Designing a minibinder against methylated-DNA-[protein]-cysteine S-methyltransferase

The target is methylated-DNA-[protein]-cysteine S-methyltransferase from Thiohalomonas denitrificans.

Target sequence: MSAISFDAVISTPLPGSWRVGFGLQAGRLSTLDFLPPRTPLVASGRPEVQRIAELLTDYFQDPHTTLRRIPLAPARTPFQARVRELMSAIPVGQTRSYGELAGQLRTASRAVAGACRANPVALVVPCHRVVSVSGPGGFMGAVDGPPLELKAWLLKHESV

Starting binder sequence: MKFENFRLDVETFEEMIAVILTPKKSSKKEHVYVLYPYDGKWQWDEFELAEDEDFDEDVEVDEDEIEKLKEIFNKMVENNEDPEEVIEKLLQ

Backbone model:
Amino acid sequence: MSAISFDAVISTPLPGSWRVGFGLQAGRLSTLDFLPPRTPLVASGRPEVQRIAELLTDYFQDPHTTLRRIPLAPARTPFQARVRELMSAIPVGQTRSYGELAGQLRTASRAVAGACRANPVALVVPCHRVVSVSGPGGFMGAVDGPPLELKAWLLKHESV
Amino acid sequence: MKFENFRLDVETFEEMIAVILTPKKSSKKEHVYVLYPYDGKWQWDEFELAEDEDFDEDVEVDEDEIEKLKEIFNKMVENNEDPEEVIEKLLQ
């Protein structure tokens, strides 16, 4: 059995022609990842997948498109669920520091950073809106390179 | 217990304990553990924080020390042990 499969893979205007793939479990969005260019596009005939693909396409056209209404699969742990709630509450065009979220949770900034990095539903759960006090912080498990370019693009996209 | 390949740091909060293993050799990933109560029992999560590039190389990591720590946390959960006592033993 394949270890990774997506219900859809769509084109985006992201730098480097990166794509977005996402998958559902029991009708709820369970994964969303940024994928290298040329990752094969995948279309779906399932209405709920088509709806999410349309919302994501709308978001790339207009950053104020509301993605919060997309139903999400449960977070894997109670701690991750709480970090997800705080990330999801960050409005488009705003950011929060890891320390700010850690203060709200009464935990270590590194624990929040770890949970943000482990977020399986990028973009919709807006881990890109969580930043370091001295800079953008990490994204997709990296602190520089193409993943940070994607984070920077998303933040700029949302600042308009 | 002493860790030969990691520096261990502990941060205690009102309802959570964070245990951070930092590789003594530079440019290796940190391992962050969060111990917290949920539904009347202690639970734990593991996260990895990375500096860049070294993840794609063949880097020596002492998985034995990591697996021993996870076994300790799993026994803590199974036996309903006091996390502060478990952490105290780790720091010895």
């Amino acid at each position: 059995m394949s270890a990774i499969s997506f219900d859809a893979v769509i084109s985006t205007p992201l730098p480097g022609s990166w794509r977005v793939g996402f998958g559902l479990q029991a009708g709820r969005l369970s994964t969303l990842d940024f994928l290298p260019p040329r990752t094969p596009l995948v279309a779906s005939g399932r209405p709920e997948v088509q709806r999410i693909a349309e919302l994501l396409t709308d978001y790339f056209q207009d950053p104020h498109t509301t993605l919060r209404r997309i139903p999400l699969a449960p977070a894997r742990t109670p701690f991750q669920a709480r970090v997800r709630e705080l990330m999801s509450a960050i409005p488009v065009g705003q950011t929060r520091s890891y320390g700010e979220l850690a203060g709200q949770l009464r935990t270590a900034s590194r624990a929040v950073a770890g949970a943000c990095r482990a977020n399986p539903v990028a973009l919709v759960v807006p881990c890109h809106r969580v930043v370091s006090v001295s800079g953008p912080g990490g994204f997709m498990g990296a602190v520089d390179g193409p993943p940070l370019e994607l984070k920077a693009w998303l933040l700029k996209h949302e600042s308009v | 217990m002493k860790f030969e390949n990691f520096r261990l740091d502990v941060e205690t909060f009102e309802e959570m304990i964070a245990v951070i293993l930092t590789p003594k050799k530079s440019s290796k990933k940190e391992h962050v553990y969060v111990l917290y109560p949920y539904d009347g029992k202690w639970q734990w999560d593991e996260f990895e924080l990375a500096e860049d590039e070294d993840f794609d190389e063949d880097v020596e990591v002492d998985e034995d020390e990591i697996e021993k720590l996870k076994e300790i946390f799993n026994k803590m959960v199974e036996n309903n042990e006091d996390p502060e006592e478990v952490i105290e033993k780790l720091l010895q």

All structures and binding effects here are computed estimates that only experiments could confirm.

The first candidate makes the edit Met16→Glu in the starting binder, the initial template, where this loop methionine rests against target Phe79. Introducing the edit is predicted to raise binding, and the candidate becomes the template. The glutamate forms a salt bridge with target Arg82 and a hydrogen bond with Thr107, so it probably gains by engaging polar groups that methionine leaves unused.

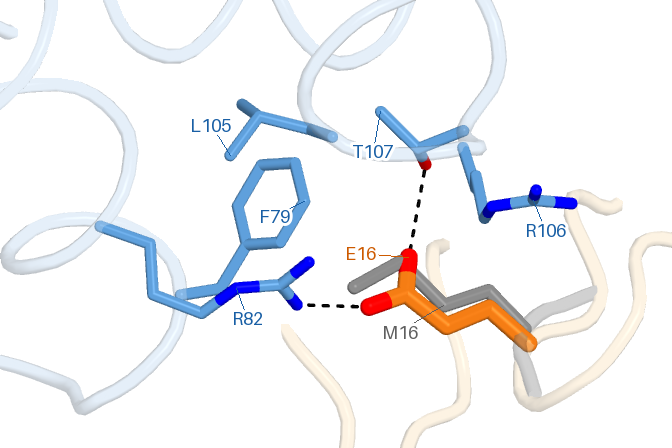
Met16→Glu, with the old side chain in gray, the new one in orange, and target residues including Phe79, Arg82 and Thr107 in blue. Dashes in these pictures mark polar contacts in a single prediction; the discussion ignores those that don't recur across predictions.

Phe13→Asn replaces a binder loop ring that lies across target Arg106, Thr107 and Ala108. It would seem that this leaves predicted affinity far lower, so the template stands. Asparagine keeps Arg106 and Thr107 but loses Ala108, suggesting that a small amide cannot cover the surface that a flat ring does.

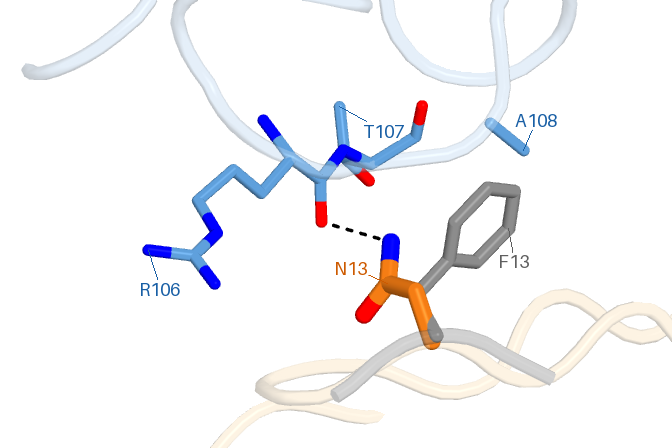
Phe13→Asn beside target Arg106, Thr107 and Ala108.

Glu30→Lys + Glu67→Lys reverses two binder charges. Glu30, on the third strand, forms a salt bridge with target Arg110, while Glu67, on the first helix, has no lasting target contact. If the pair goes ahead, the template is expected to remain the better binder. Lys30 puts a positive charge beside Arg110, which now pairs with binder Glu11. Repulsion is a likely cost, although neither edit is tested alone.

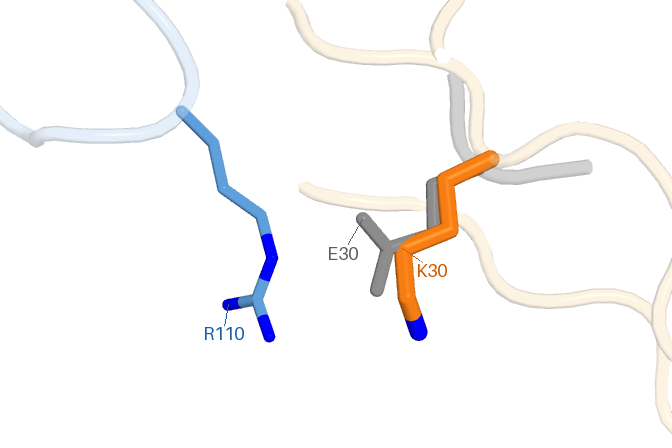
Glu30→Lys beside target Arg110.

Tyr36→Phe removes the hydroxyl from a third-strand ring that sits against target Pro78 and Phe79. Under this edit, computed affinity moves sharply downward, and tyrosine stays. Phenylalanine touches both of the same residues, so the contacts do not explain the loss.

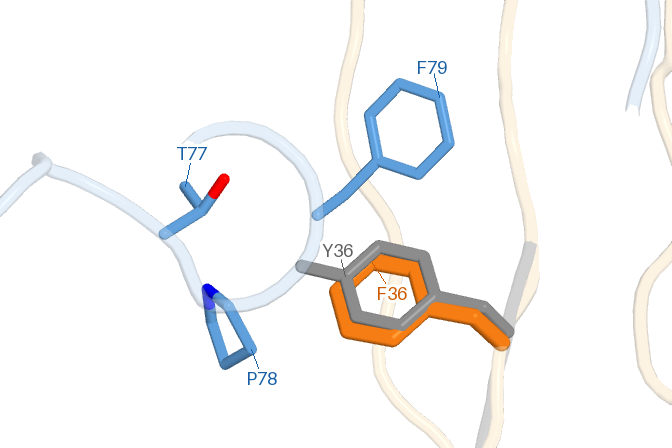
Tyr36→Phe with target Thr77, Pro78 and Phe79.

The next candidate carries Ala18→Gly + Leu49→Phe. Binder Ala18, on the second strand, grazes target Ala108, and binder Leu49, on the fourth, lies against target Arg110 and Ala113. Introducing both is predicted to lower binding greatly, and the template is kept. The binder can no longer be placed reliably on the target. Glycine may loosen the strand and phenylalanine may fit poorly, but this candidate cannot separate the two.

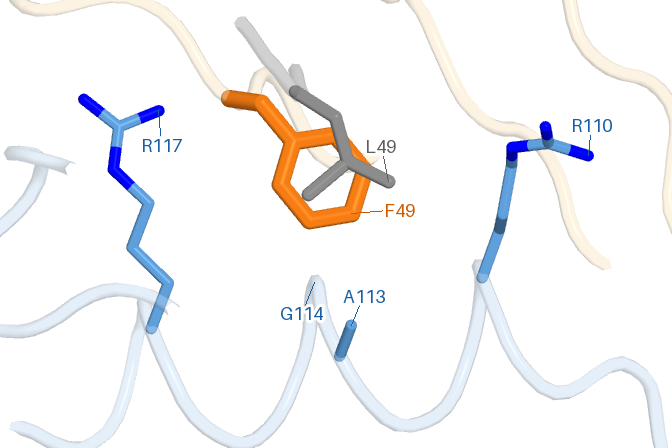
Leu49→Phe, one edit of the pair, with target Arg110, Ala113, Gly114 and Arg117.

Leu49→Phe is then made alone, replacing the same leucine against target Arg110 and Ala113. It would seem that this leaves modelled affinity far below the template's, so leucine is retained. The ring keeps both contacts and also reaches target Arg117, yet its rigid bulk may suit this helix surface less well than leucine's branched shape. A large loss evidently does not require the glycine edit.

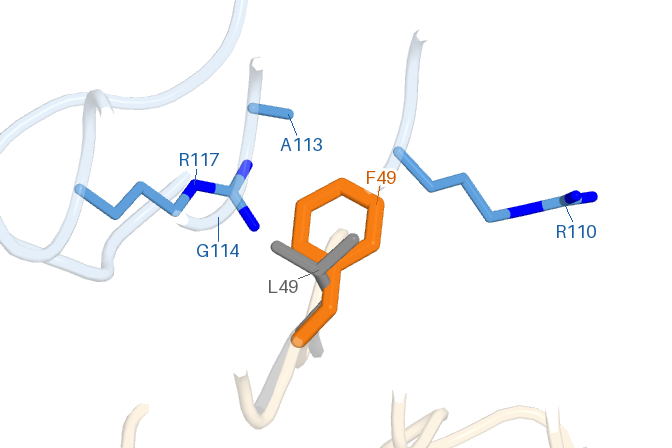
Leu49→Phe among target Arg110, Ala113, Gly114 and Arg117.

Phe47→Met + Phe55→Met exchanges two binder rings for flexible chains. Phe47, on the fourth strand, nestles among target Phe79, Gln80, Gly114, Ala115 and Ala118, whereas binder Phe55 lies in a loop with no persistent target contact. If these edits go ahead, the template is predicted to remain much the better binder. No dependable bound arrangement emerges. Losing the well-surrounded Phe47 ring is the likelier cause, though Phe55 could matter to the binder's own fold.

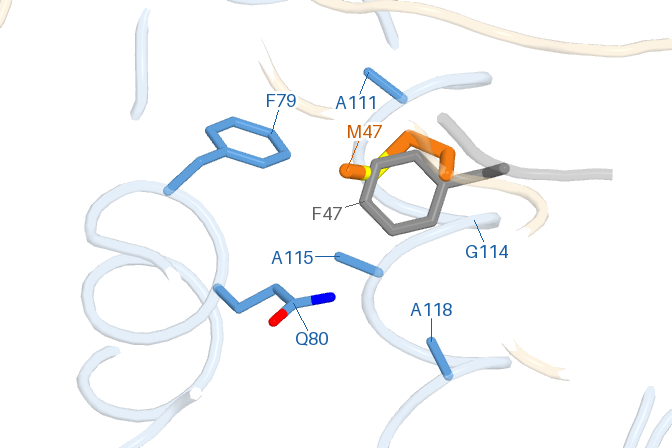
Phe47→Met with target residues including Phe79, Gln80, Gly114, Ala115 and Ala118.

Gln43→Met + Glu51→Phe alters two marginal contacts: the fourth-strand glutamine brushes target Pro78, and the loop glutamate just reaches target Val143. Under these edits, predicted affinity moves upward, and both enter the template. Met43 settles against Pro78, while Phe51 still only skims Val143, and binder Glu53 comes near the like charge of target Asp144. Better nonpolar packing on the proline is a plausible reason, but the gain belongs to the pair.

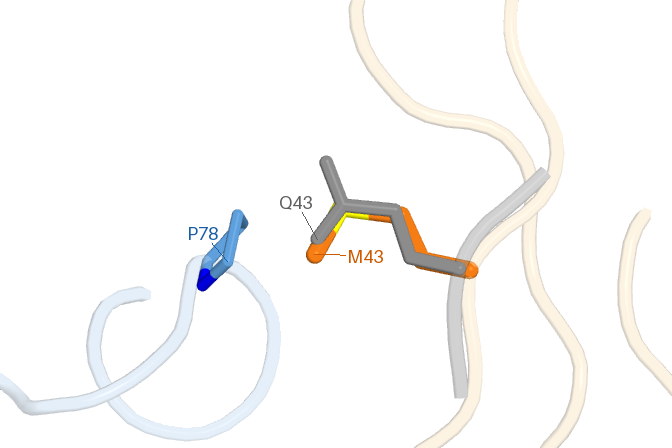
Gln43→Met beside target Pro78.

Glu16→Arg reverses the charge of the binder residue that pairs with target Arg82 and hydrogen-bonds to Thr107. Introducing it is expected to lower binding severely, so glutamate stays. The model finds no convincing placement for the binder. Arginine would presumably face repulsion from Arg82, consistent with the earlier benefit of an acid here.

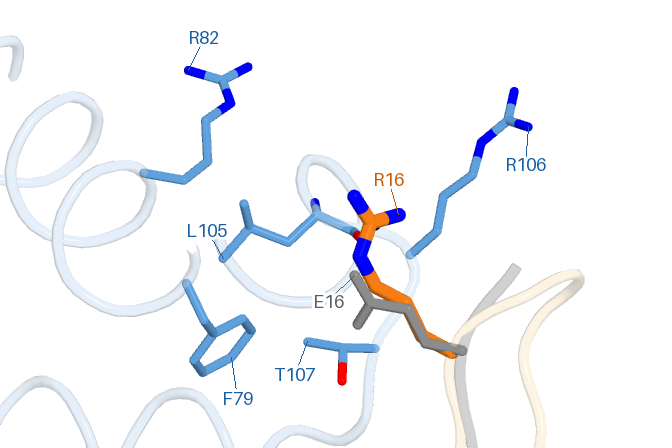
Glu16→Arg with target residues including Arg82, Arg106 and Thr107.

In Phe13→Asn + Glu48→Asp, the original ring covers target Arg106, Thr107 and Ala108, and the fourth-strand glutamate makes a backbone hydrogen bond to target Arg117. It would seem that the pair leaves computed affinity much lower, and neither edit is kept. Asp48 preserves the backbone bond. Asn13 gains a hydrogen bond to the Thr107 backbone but again misses Ala108. Since Phe13→Asn is costly alone, it probably accounts for much of the loss.

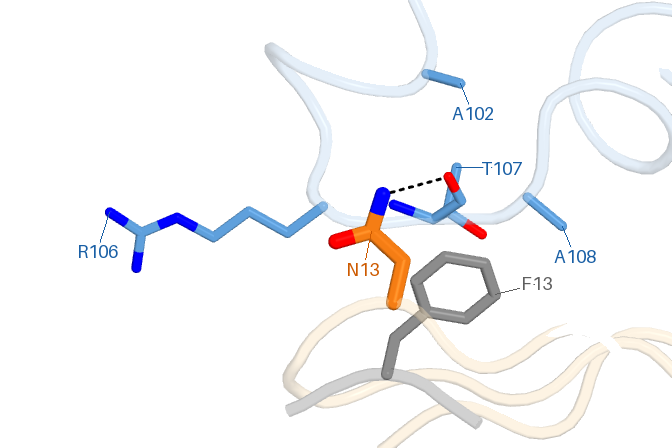
Phe13→Asn with target Ala102, Arg106, Thr107 and Ala108.

Phe13→Asp + Ile20→Ser replaces that same ring over target Arg106 to Ala108, along with a second-strand isoleucine that leans on target Arg110. If both go ahead, the template is predicted to stay the better binder by a wide margin. The modelled complex is too uncertain to read contacts from. Both edits trade nonpolar surface for small polar groups, which probably strips away useful packing.

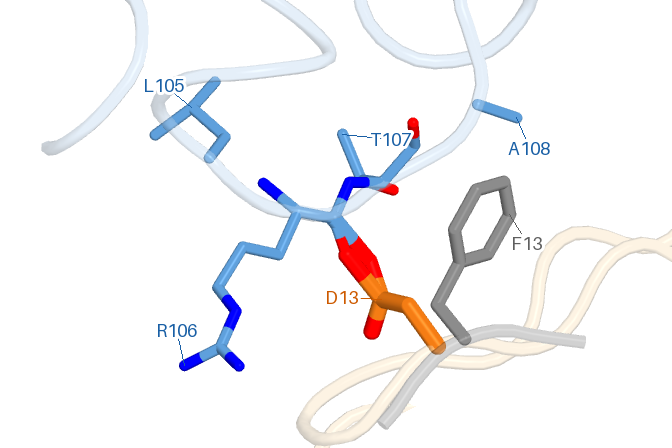
Phe13→Asp with target Leu105, Arg106, Thr107 and Ala108.

Ala18→Tyr + Leu49→Arg enlarges the alanine that lightly touches target Ala108 and replaces the leucine lying on target Arg110, Ala113 and Gly114. Under these edits, predicted affinity falls steeply, and the template is unchanged. No trustworthy binding geometry results. The new arginine may be repelled by target Arg110 and Arg117, and tyrosine may be too large, but their shares are unknown.

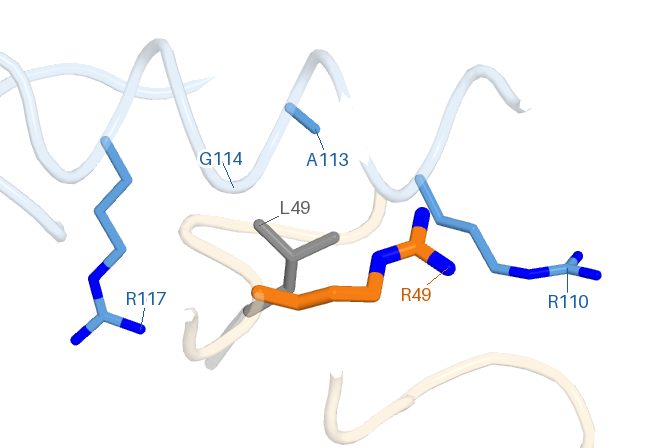
Leu49→Arg among target Arg110, Ala113, Gly114 and Arg117.

Ile20→Thr + Asp45→Ser shortens two binder side chains. The isoleucine rests on target Arg110, and the fourth-strand aspartate both presses against and hydrogen-bonds to target Thr77. Introducing the pair is predicted to weaken binding greatly, so it is set aside. Thr20 hardly reaches Arg110, Ser45 keeps the hydrogen bond without the packing, and binder Phe47 loses target Ala118. The fit appears to loosen in several places at once.

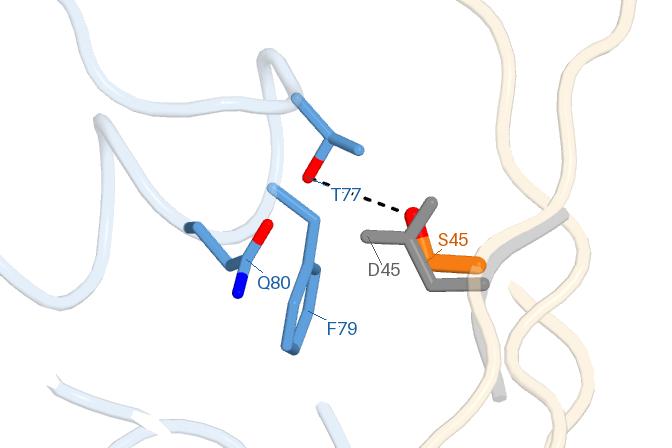
Asp45→Ser with target Thr77, Phe79 and Gln80.

Ala18→Val + Ala50→Ile puts branched side chains in place of two binder alanines. The first grazes target Ala108, and the second, on the fourth strand, has no regular target contact. It would seem that the edits leave predicted affinity higher, and both join the template. Val18 packs against target Ala108 and Ala111, and binder Ile50 forms a backbone-to-backbone hydrogen bond with target Val143. Binder Glu16 also gains contact with target Phe79, and binder Glu53 no longer sits close to target Asp144. Valine and isoleucine both favor strands, so they may steady the sheet as well as improve the fit, though neither is tested separately.

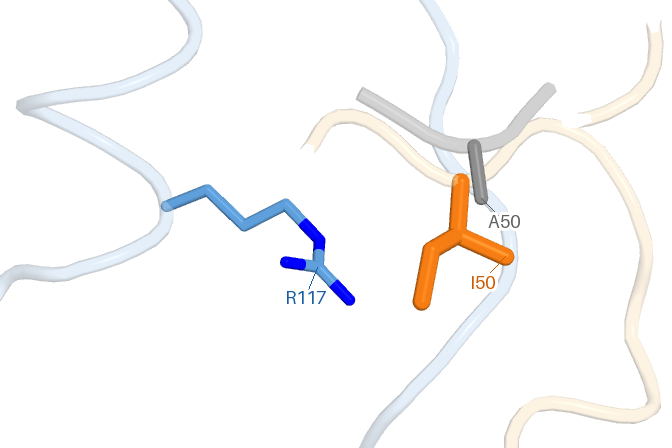
Ala50→Ile with target Arg117.

Phe13→His sets a different ring in place of the one spanning target Arg106, Thr107 and Ala108. If it goes ahead, the template is expected to be roughly matched as a binder, and phenylalanine is kept. Histidine preserves all of these contacts. Compared with asparagine, this suggests that an aromatic face reaching Ala108 matters more than strict hydrophobicity.

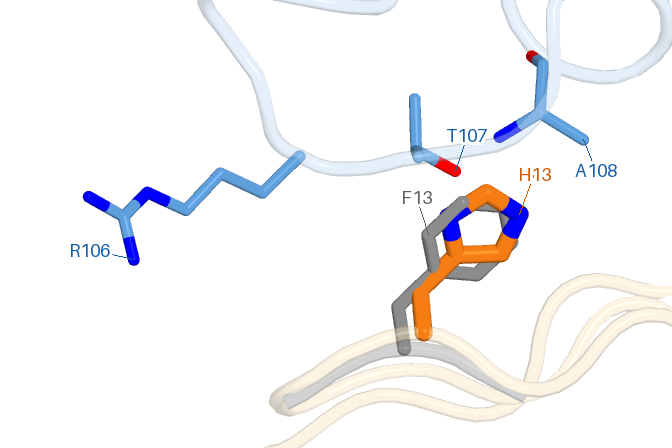
Phe13→His beside target Arg106, Thr107 and Ala108.

Glu16→Asp + Ile50→Arg changes the acid that meets target Phe79, Arg82 and Thr107, and the residue whose backbone bonds to target Val143. Under this pair, computed affinity hardly moves, and the template stands. Asp16 keeps the salt bridge and hydrogen bond while packing against Thr107 instead of Phe79. Arg50 exchanges the backbone bond for a salt bridge with target Asp144. Each edit may be neutral, or their effects may cancel.

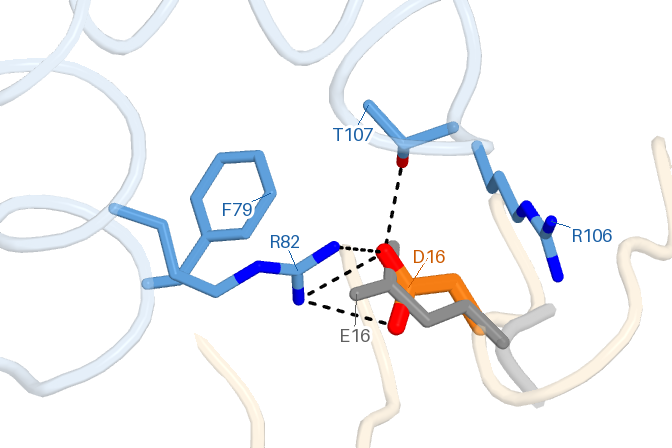
Glu16→Asp with target Phe79, Arg82, Arg106 and Thr107.

Glu30→Trp + Asp45→Thr removes two binder acids, one salt-bridged to target Arg110 and the other hydrogen-bonded to target Thr77. Introducing them is predicted to lower binding by a large amount, and neither is adopted. Trp30 lies against Arg110 without pairing its charge, Thr45 scarcely meets Thr77, and binder Ile50 loses its backbone bond to target Val143. The lost polar interactions together are the likely cause.

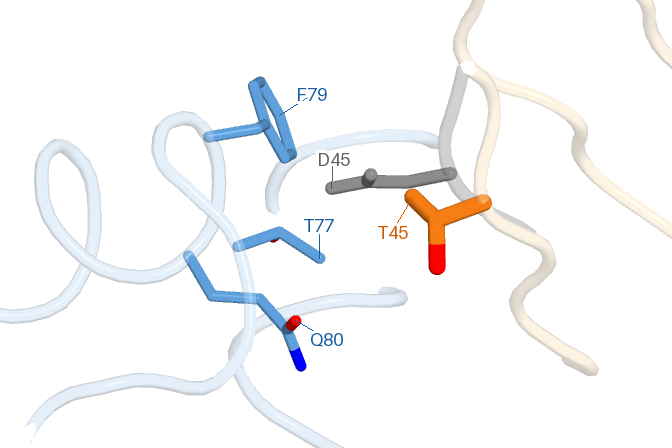
Asp45→Thr with target Thr77, Phe79 and Gln80.

The best design overall carries Met16→Glu + Ala18→Val + Gln43→Met + Ala50→Ile + Glu51→Phe. It is predicted to bind far better than the starting design, and its interface is modelled with confidence.

Final binder sequence: MKFENFRLDVETFEEEIVVILTPKKSSKKEHVYVLYPYDGKWMWDEFELIFDEDFDEDVEVDEDEIEKLKEIFNKMVENNEDPEEVIEKLLQ

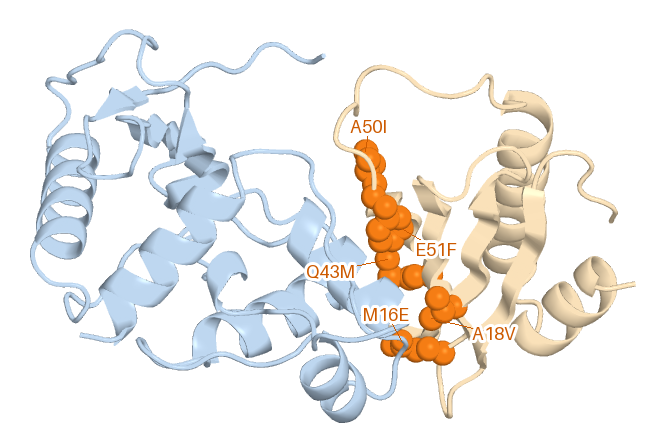
The whole final complex, with the target in pale blue, the binder in pale orange and the side chains that differ from the start as orange spheres.

Against this target, the predictions favor a binder sheet that lays fitted nonpolar side chains on the target's helices. Binder Phe47 occupies the patch between target Phe79 and Ala118, binder Ile20 and Leu49 lie against target Arg110, and binder Tyr36 covers target Pro78 and Phe79. Binder position 13 is best given a ring, phenylalanine or histidine, that reaches target Ala108. The binder pairs Val18 with Ile50 and Met43 with Phe51 are also favored.

Around this packing, the predictions favor acids facing the target's arginines, most clearly at binder position 16 opposite Arg82, and probably at position 30 opposite Arg110. Binder Asp45, against target Thr77, also seems worth keeping, although that evidence, like that for Ile20 and Phe47, comes from paired edits. In the binder, the predictions argue against positive charges near those arginines, small polar residues at positions 13 and 20, and phenylalanine in place of either Leu49 or Tyr36.